# Editing a minibinder against a Moraxella EexN family lipoprotein

The starting design was an 82-residue helical minibinder that rested its fourth and fifth helices against a helical stretch of an EexN family lipoprotein from Moraxella. Nothing here was measured: both the structures and the effects of the edits came from a prediction model.

Target, possibly one domain of the full protein: MRRTVPVALSILALIGCGKSQESYTSDYLYANDDIRAKVLAECAENKQSDTNCKNANDADGRKKVDEFNQSRRK

Starting binder: QSILEDILEKAETLEDLLELLEKYEDEDAEEVAEAAALALEKIGEKQGAPYFQEFVEFFKKNGGKLNVSAIIYFVKNLIANQ

Backbone model:
């Protein structure tokens, strides 16, 4: 009876195209390079919400440091 | 007083620098990056650590352009690795 795990529904909401109706967390944008790049490009064109732009910039910064550290430790 | 002057006067440790960078996270990234580089040079000289050289390497790896969030995370990483 508690089969109401709406995993697929969340994914469909994220696929919704067009304007910046979707809300993205920093962790999601960190994990999703293509979406992060698209959001950052939209931010540069003033086509994205302030919250999504803040989260995308945060994820971008985290990713750059993590990749820098990984390249140096090897 | 400018961001550069404020940071250079007040950032004596990596933790001081981090706190100041967080206050300026919405400010101009070029000005903040310049201030961070100079503060890291001063702090690194006092501690005998190559923070400036590491920041320059990080900056160059990213095409000579960083947002303030990247600078904040860089300093957090230096603190974690002390």
């Amino acid at each position: 009876m508690r089969r109401t795990v709406p995993v697929a529904l969340s994914i469909l909401a994220l696929i919704g195209c067009g304007k910046s109706q979707e809300s993205y967390t920093s962790d999601y944008l960190y994990a999703n390079d293509d979406i992060r790049a698209k959001v950052l490009a939209e931010c540069a064109e003033n086509k994205q919400s302030d919250t999504n732009c803040k989260n995308a910039n945060d994820a971008d910064g985290r990713k750059k440091v993590d990749e820098f550290n990984q390249s140096r430790r090897k | 007083q400018s961001i550069l002057e404020d940071i250079l006067e007040k950032a004596e440790t990596l933790e001081d620098l981090l706190e100041l960078l967080e206050k300026y996270e919405d400010e101009d990234a070029e000005e903040v990056a310049e201030a961070a580089a100079l503060a890291l040079e001063k702090i690194g000289e006092k501690q005998g650590a190559p923070y400036f050289q590491e920041f320059v390497e990080f900056f160059k790896k990213n095409g000579g352009k960083l947002n303030v969030s990247a600078i904040i995370y860089f300093v957090k990483n230096l603190i974690a690795n002390q």

On binder helix 4, Phe58 lay against the target's Lys64, Val65 and Phe68. The binder's Glu57 and Lys61 also touched that Phe68 ring, while its Asn62 leaned on target Lys64. From helix 5, Tyr73 covered the target's Asp58, Gly61, Arg62 and Val65, and Phe74 met target Phe68.

Hydrogen bonds ran from binder Asn67, Tyr73 and Asn77 to target Asn57, Asp58 and Asn69, respectively. Salt bridges joined binder Glu25 to target Lys54 and binder Glu54 to target Arg72.

Edits always refer to the binder, and each design was compared with the parent sequence, meaning the best one up to that point.

## The polar rim and helix 5

In silico, E54S+N67D lowered affinity sharply. The model could not place the binder with confidence, so the new contacts were unknown. Serine was probably too short to replace the salt bridge to target Arg72, and aspartate lacked the amide hydrogen that Asn67 could donate to target Asn57. Either edit might have been responsible.

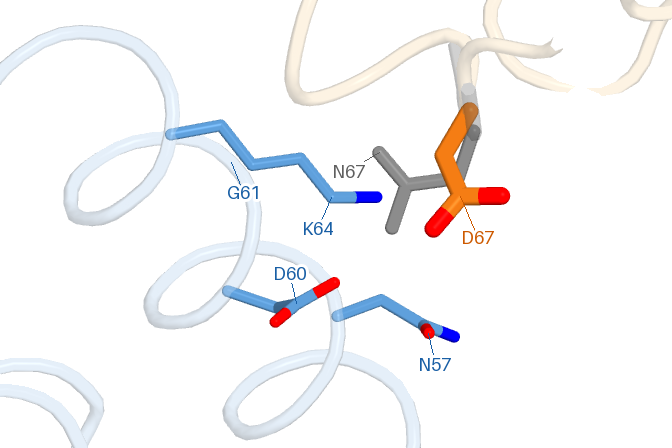
N67D near target Asn57, Asp60, Gly61 and Lys64, with the old side chain gray, the new one orange and target residues blue. Throughout, dashed lines are the polar contacts of just the one model drawn; only those that persist from model to model count as bonds in the text.

Against the parent sequence, N62L+N77R was predicted to fare far worse, with no reliable binding mode. Binder Asn62 had rested on target Lys64, and Asn77 had touched target Val65 while bonding to Asn69. A long, positive arginine may have suited that spot poorly, but its effect could not be separated from the leucine's.

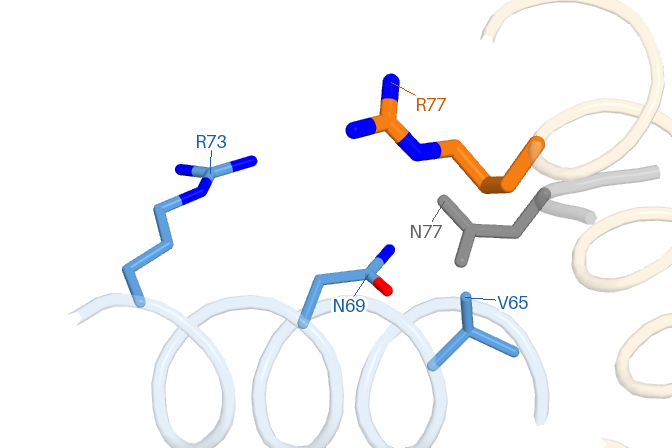
N77R beside target Val65, Asn69 and Arg73.

Our model suggested that N62L+Y73R severely hindered recognition, again leaving the placement uncertain. Arginine might in principle pair with target Asp58, but it removed the flat ring over Gly61 and Val65 and put positive charge near target Arg62. N62L, shared with the previous design, was also a suspect.

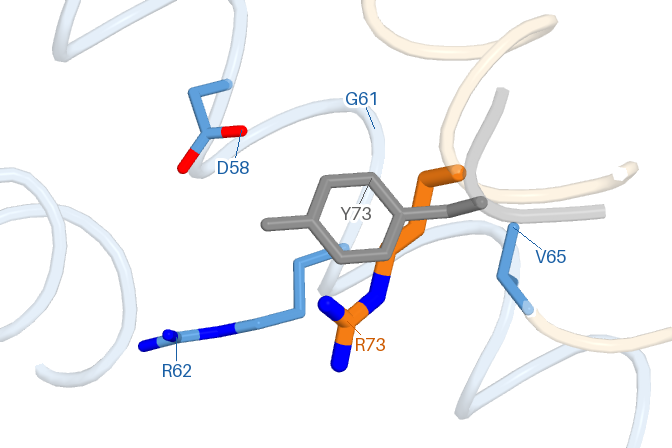
Y73R with target Asp58, Gly61, Arg62 and Val65.

K65P+A70Y was computed to cause a large drop in affinity, and it yielded no trustworthy pose. Binder Lys65 had sat in a loop with no lasting target contact, while Ala70 had just grazed the target's Gly61 and Val65. Proline could have distorted the loop, or tyrosine could have overfilled the space held by a methyl group.

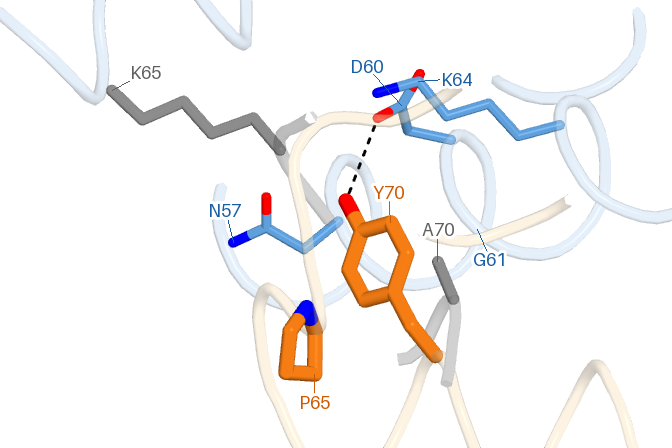
A70Y and K65P, with target Asn57, Asp60, Gly61 and Lys64.

## Helix 4 and the patch around target Phe68

E57S+F58Y fell far short of the parent sequence in the prediction. Both new side chains kept the old partners: target Phe68 for the serine, and Lys64, Val65 and Phe68 for the tyrosine. Elsewhere, binder Glu25 lost its salt bridge, Lys61 left target Phe68, and Asn67 lost its hydrogen bond. The added hydroxyl may have fitted the greasy patch badly and disturbed the seating, though the serine could also have contributed.

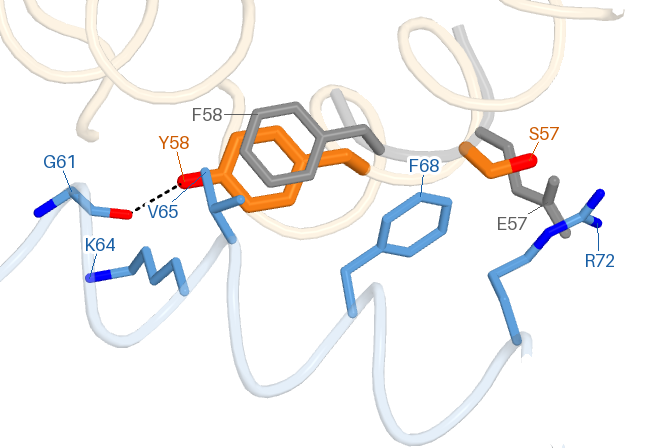
F58Y and E57S facing target Gly61, Lys64, Val65, Phe68 and Arg72.

The model suggested that E54F+N81A left recognition about the same. Phenylalanine gave up the salt bridge to target Arg72 and only brushed that residue and Phe68. Binder position 81 had no stable contact before or after. The bridge therefore looked dispensable, as exposed charge pairs often are when water competes for them.

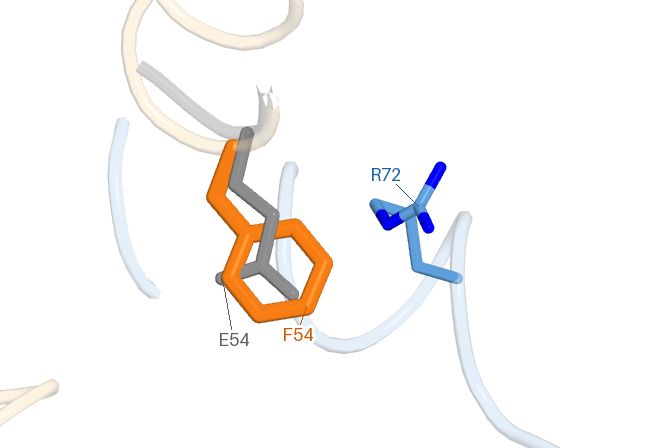
E54F next to target Arg72.

In silico, K61F+N77S raised affinity, and it became the parent sequence. Where the lysine had touched only target Phe68, the new ring lay against Glu67, Phe68 and Ser71. Binder Ser77 kept the hydrogen bond to target Asn69 but no longer packed on Val65. The gain came despite binder Glu54 losing its salt bridge and Asn67 its bond to target Asn57. Broader hydrophobic cover was a plausible cause, although neither edit was tried alone.

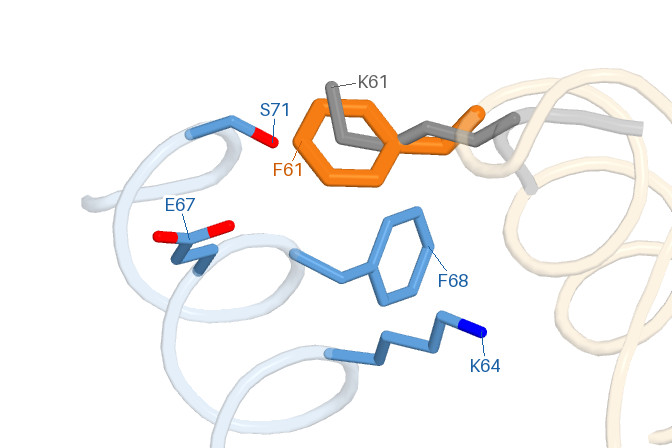
K61F among target Lys64, Glu67, Phe68 and Ser71.

Compared with this new parent, F61Y+A70E was predicted to do much worse. The tyrosine retained only target Phe68. The glutamate formed a salt bridge with target Lys64 but came close to the like charge of Asp60. Binder Phe58 and Asn62 also came off target Lys64, and Tyr73 lost its hydrogen bond to target Asp58. The new bridge apparently could not pay for so much disruption.

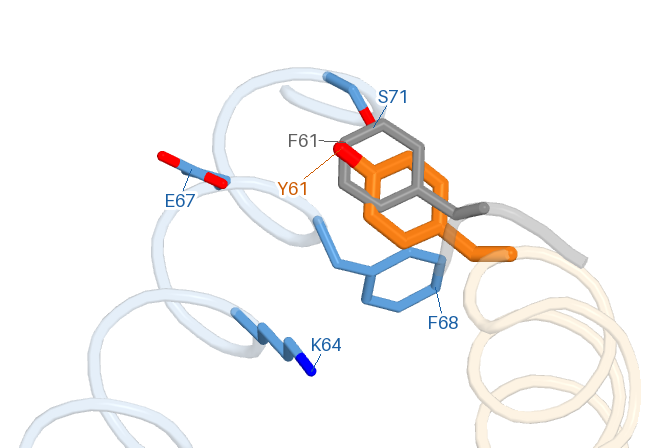
F61Y with target Lys64, Glu67, Phe68 and Ser71.

Our model suggested that F61W made little difference to recognition. Tryptophan stayed on the target's Phe68 and Ser71 but lost Glu67. The site seemed to have room for a larger ring without rewarding it, and phenylalanine was kept.

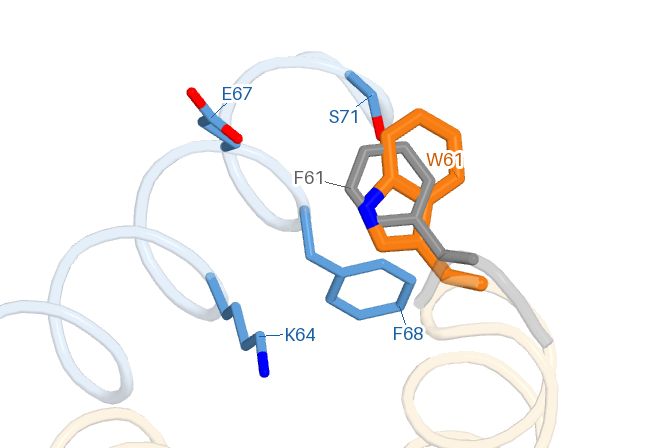
F61W beside target Lys64, Glu67, Phe68 and Ser71.

## The scaffold, helix 4 and the neighboring loop

A37G left computed affinity essentially unchanged. Neither residue made a steady target contact from this position in binder helix 3. Glycine tends to weaken helices, but no such cost was apparent in the result.

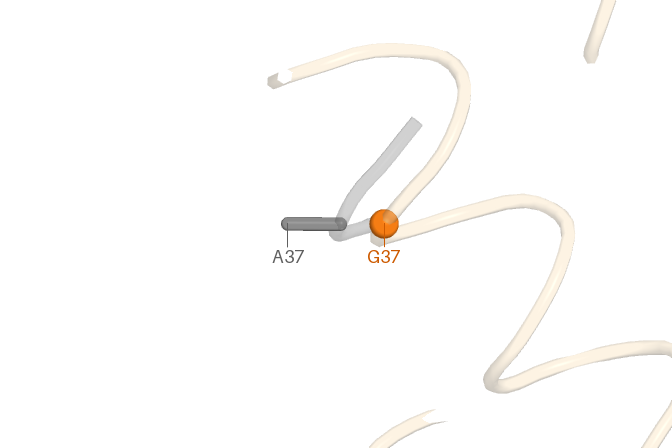
A37G, with no target residue close enough to show.

F58V+F61D underperformed the parent sequence in the model. Valine still reached the target's Lys64, Val65 and Phe68, but aspartate traded the ring's packing for a backbone hydrogen bond with Lys64.

The binder also shifted. Its Glu54 settled on target Phe68 and its Ala70 on target Gly61, its Ser69 switched from the backbone of target Asn57 to Asp58, and its Tyr73 let go of that aspartate. The two rings had probably helped fix the binder's orientation.

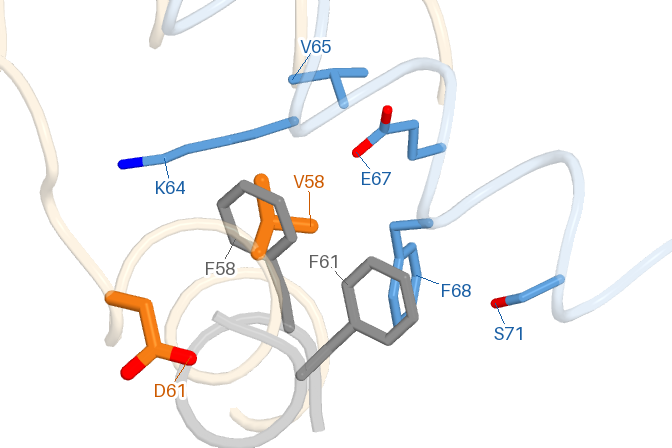
F58V and F61D against target Lys64, Val65, Glu67, Phe68 and Ser71.

The model suggested that K65Y had no appreciable effect on recognition. Like the lysine before it, this loop tyrosine did not engage the target, so the extra aromatic surface apparently had nothing to cover.

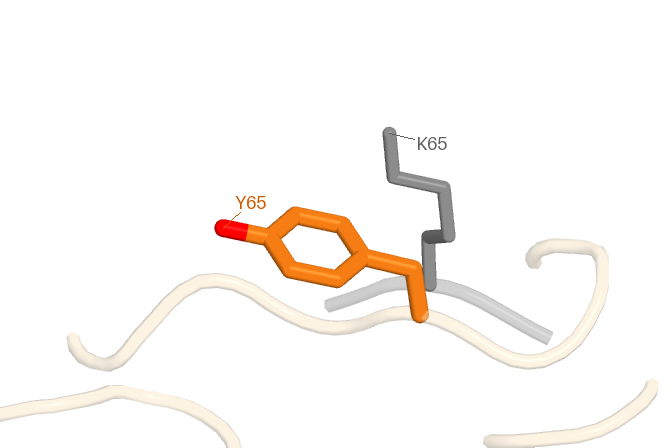
K65Y, with no target residue near enough to draw.

In silico, F61L gave about the same affinity and was not adopted. Leucine touched only target Phe68, but binder Phe74 gained contact with that ring and binder Asn67 regained its bond to target Asn57. Together with the tryptophan result, this implied that position 61 could use a sizeable hydrophobic group, aromatic or not.

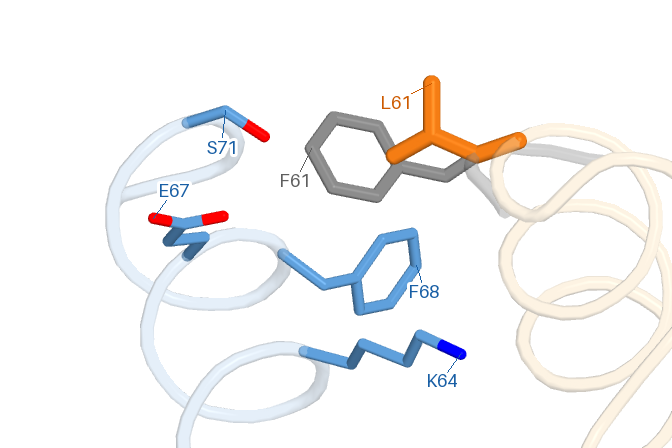
F61L near target Lys64, Glu67, Phe68 and Ser71.

Set against the parent sequence, L21A+K60E was predicted to come out ahead, and both edits were carried forward. Neither position, in binder helices 2 and 4, had a steady target contact before or after. The contacts did not explain the gain; a change in the binder's own packing or charge was only a possibility.

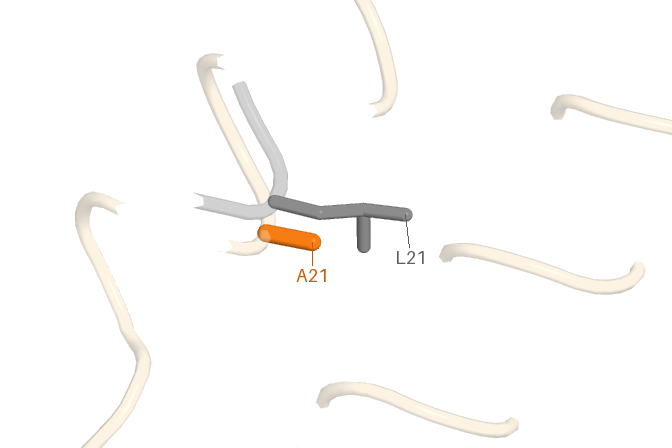
L21A, with no target residue within drawing range.

## The surface from target Lys54 to Arg72

Our model suggested that S69E+Y73G greatly hindered recognition. Glutamate merely rested on target Asn57, whose backbone the serine had hydrogen-bonded. Glycine gave up the tyrosine's packing and its bond to target Asp58, leaving a faint touch on Val65. Binder Lys76 picked up a salt bridge to that aspartate, while Ser77 lost its bond to target Asn69. Removing the ring was likely costly, though the edits were not separated.

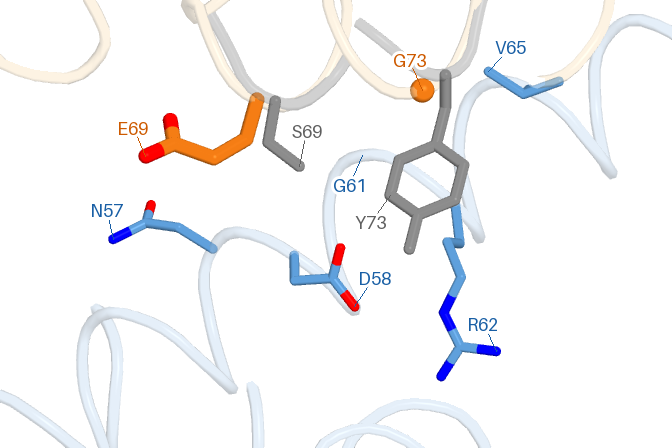
Y73G and S69E with target Asn57, Asp58, Gly61, Arg62 and Val65.

E25I increased computed affinity and joined the parent sequence. It removed a binder loop's salt bridge to target Lys54, and the isoleucine made no stable contact in its place. The interface offered no clear reason for the improvement, but that bridge was evidently unnecessary in the model.

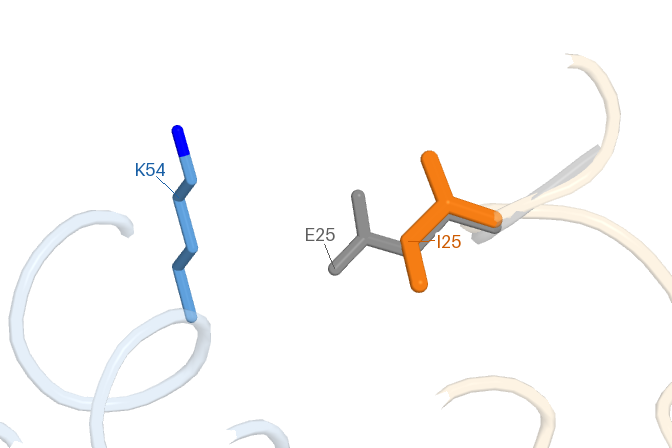
E25I and target Lys54.

E57M+S69F was predicted to rank below the updated parent. Methionine stayed on target Phe68 but lost the salt bridge that binder Glu57 had by then formed with target Arg72. Phenylalanine lay on the target's Asn57 and Asp58 in place of the serine's bond to the Asn57 backbone. Both edits exchanged a polar interaction for packing alone, which probably suited these polar edges less well.

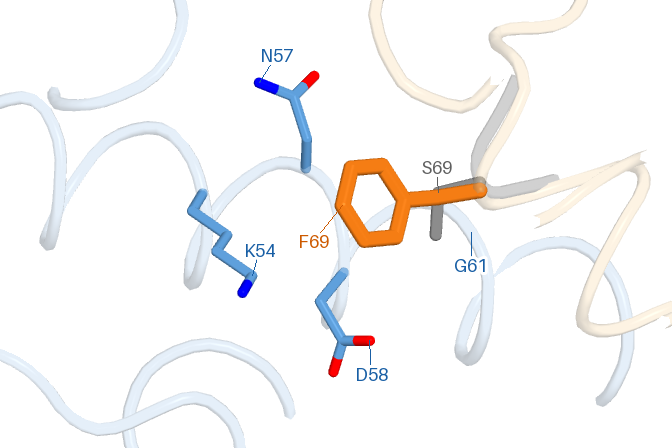
S69F beside target Lys54, Asn57, Asp58 and Gly61.

The model suggested that Y73D badly impaired recognition. Aspartate still touched the target's Gly61 and Arg62, even bonding to the Arg62 backbone, but it lost Val65 and set a negative charge beside target Asp58. Binder Asn67 also lost its bond to the backbone of target Asn57. This lone edit gave the clearest evidence for tyrosine here, and the earlier arginine and glycine designs were consistent with a need for its ring and hydroxyl.

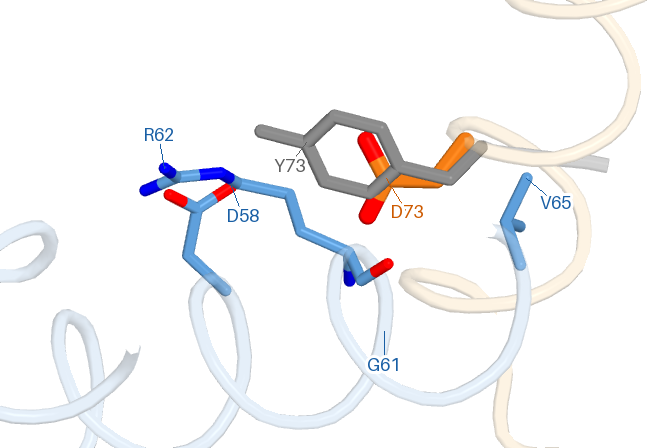
Y73D facing target Asp58, Gly61, Arg62 and Val65.

In silico, E54M+A70M lowered affinity. Position 54 only skimmed the target's Phe68 and Arg72, before and after. Met70 pressed on the target's Gly61 and Lys64, while binder Phe58 and Asn62 lost that lysine and Asn67 lost its backbone bond to target Asn57. The similar loss of Lys64 packing in the A70E design hinted that longer side chains crowded their neighbors.

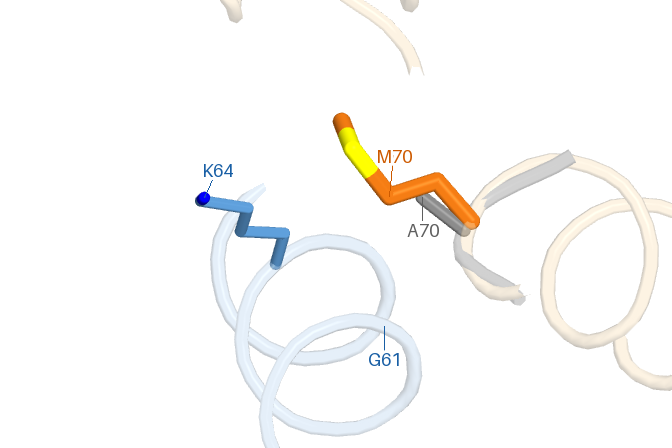
A70M against target Gly61 and Lys64.

## The whole interface

The best design carried L21A+E25I+K60E+K61F+N77S. It was predicted to be far better than the start, with a confidently modelled interface.

Final binder: QSILEDILEKAETLEDLLELAEKYIDEDAEEVAEAAALALEKIGEKQGAPYFQEFVEFFEFNGGKLNVSAIIYFVKSLIANQ

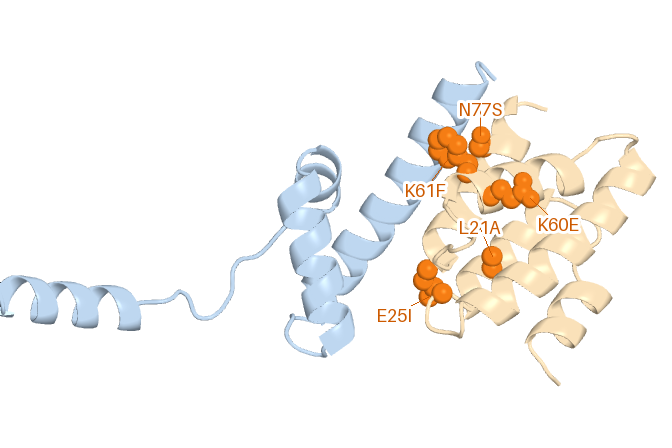
The final complex, with the target pale blue, the binder pale orange and the side chains that differ from the start shown as orange spheres.

The predictions favored hydrophobic cover over the target's Val65 and Phe68 and along its Lys64. Binder Phe58 supplied this alongside a large nonpolar residue at 61, where phenylalanine, tryptophan and leucine performed alike. Binder Tyr73 had the strongest support, with its ring across the target's Gly61, Arg62 and Val65 and a hydrogen bond to Asp58.

Around that core, the favored design used compact polar binder residues: Asn62 on target Lys64, Asn67 and Ser69 bonding to target Asn57, and Ser77 bonding to target Asn69. Binder Glu57 touched target Phe68 and paired with Arg72, whereas the original salt bridges from binder positions 25 and 54 were expendable.

The predictions argued against replacing binder Tyr73, especially with an acid. They also disfavored enlarging Ala70, putting aspartate at 61 or leucine at 62, and swapping Phe58 or Ser69, although those warnings all rested on paired edits.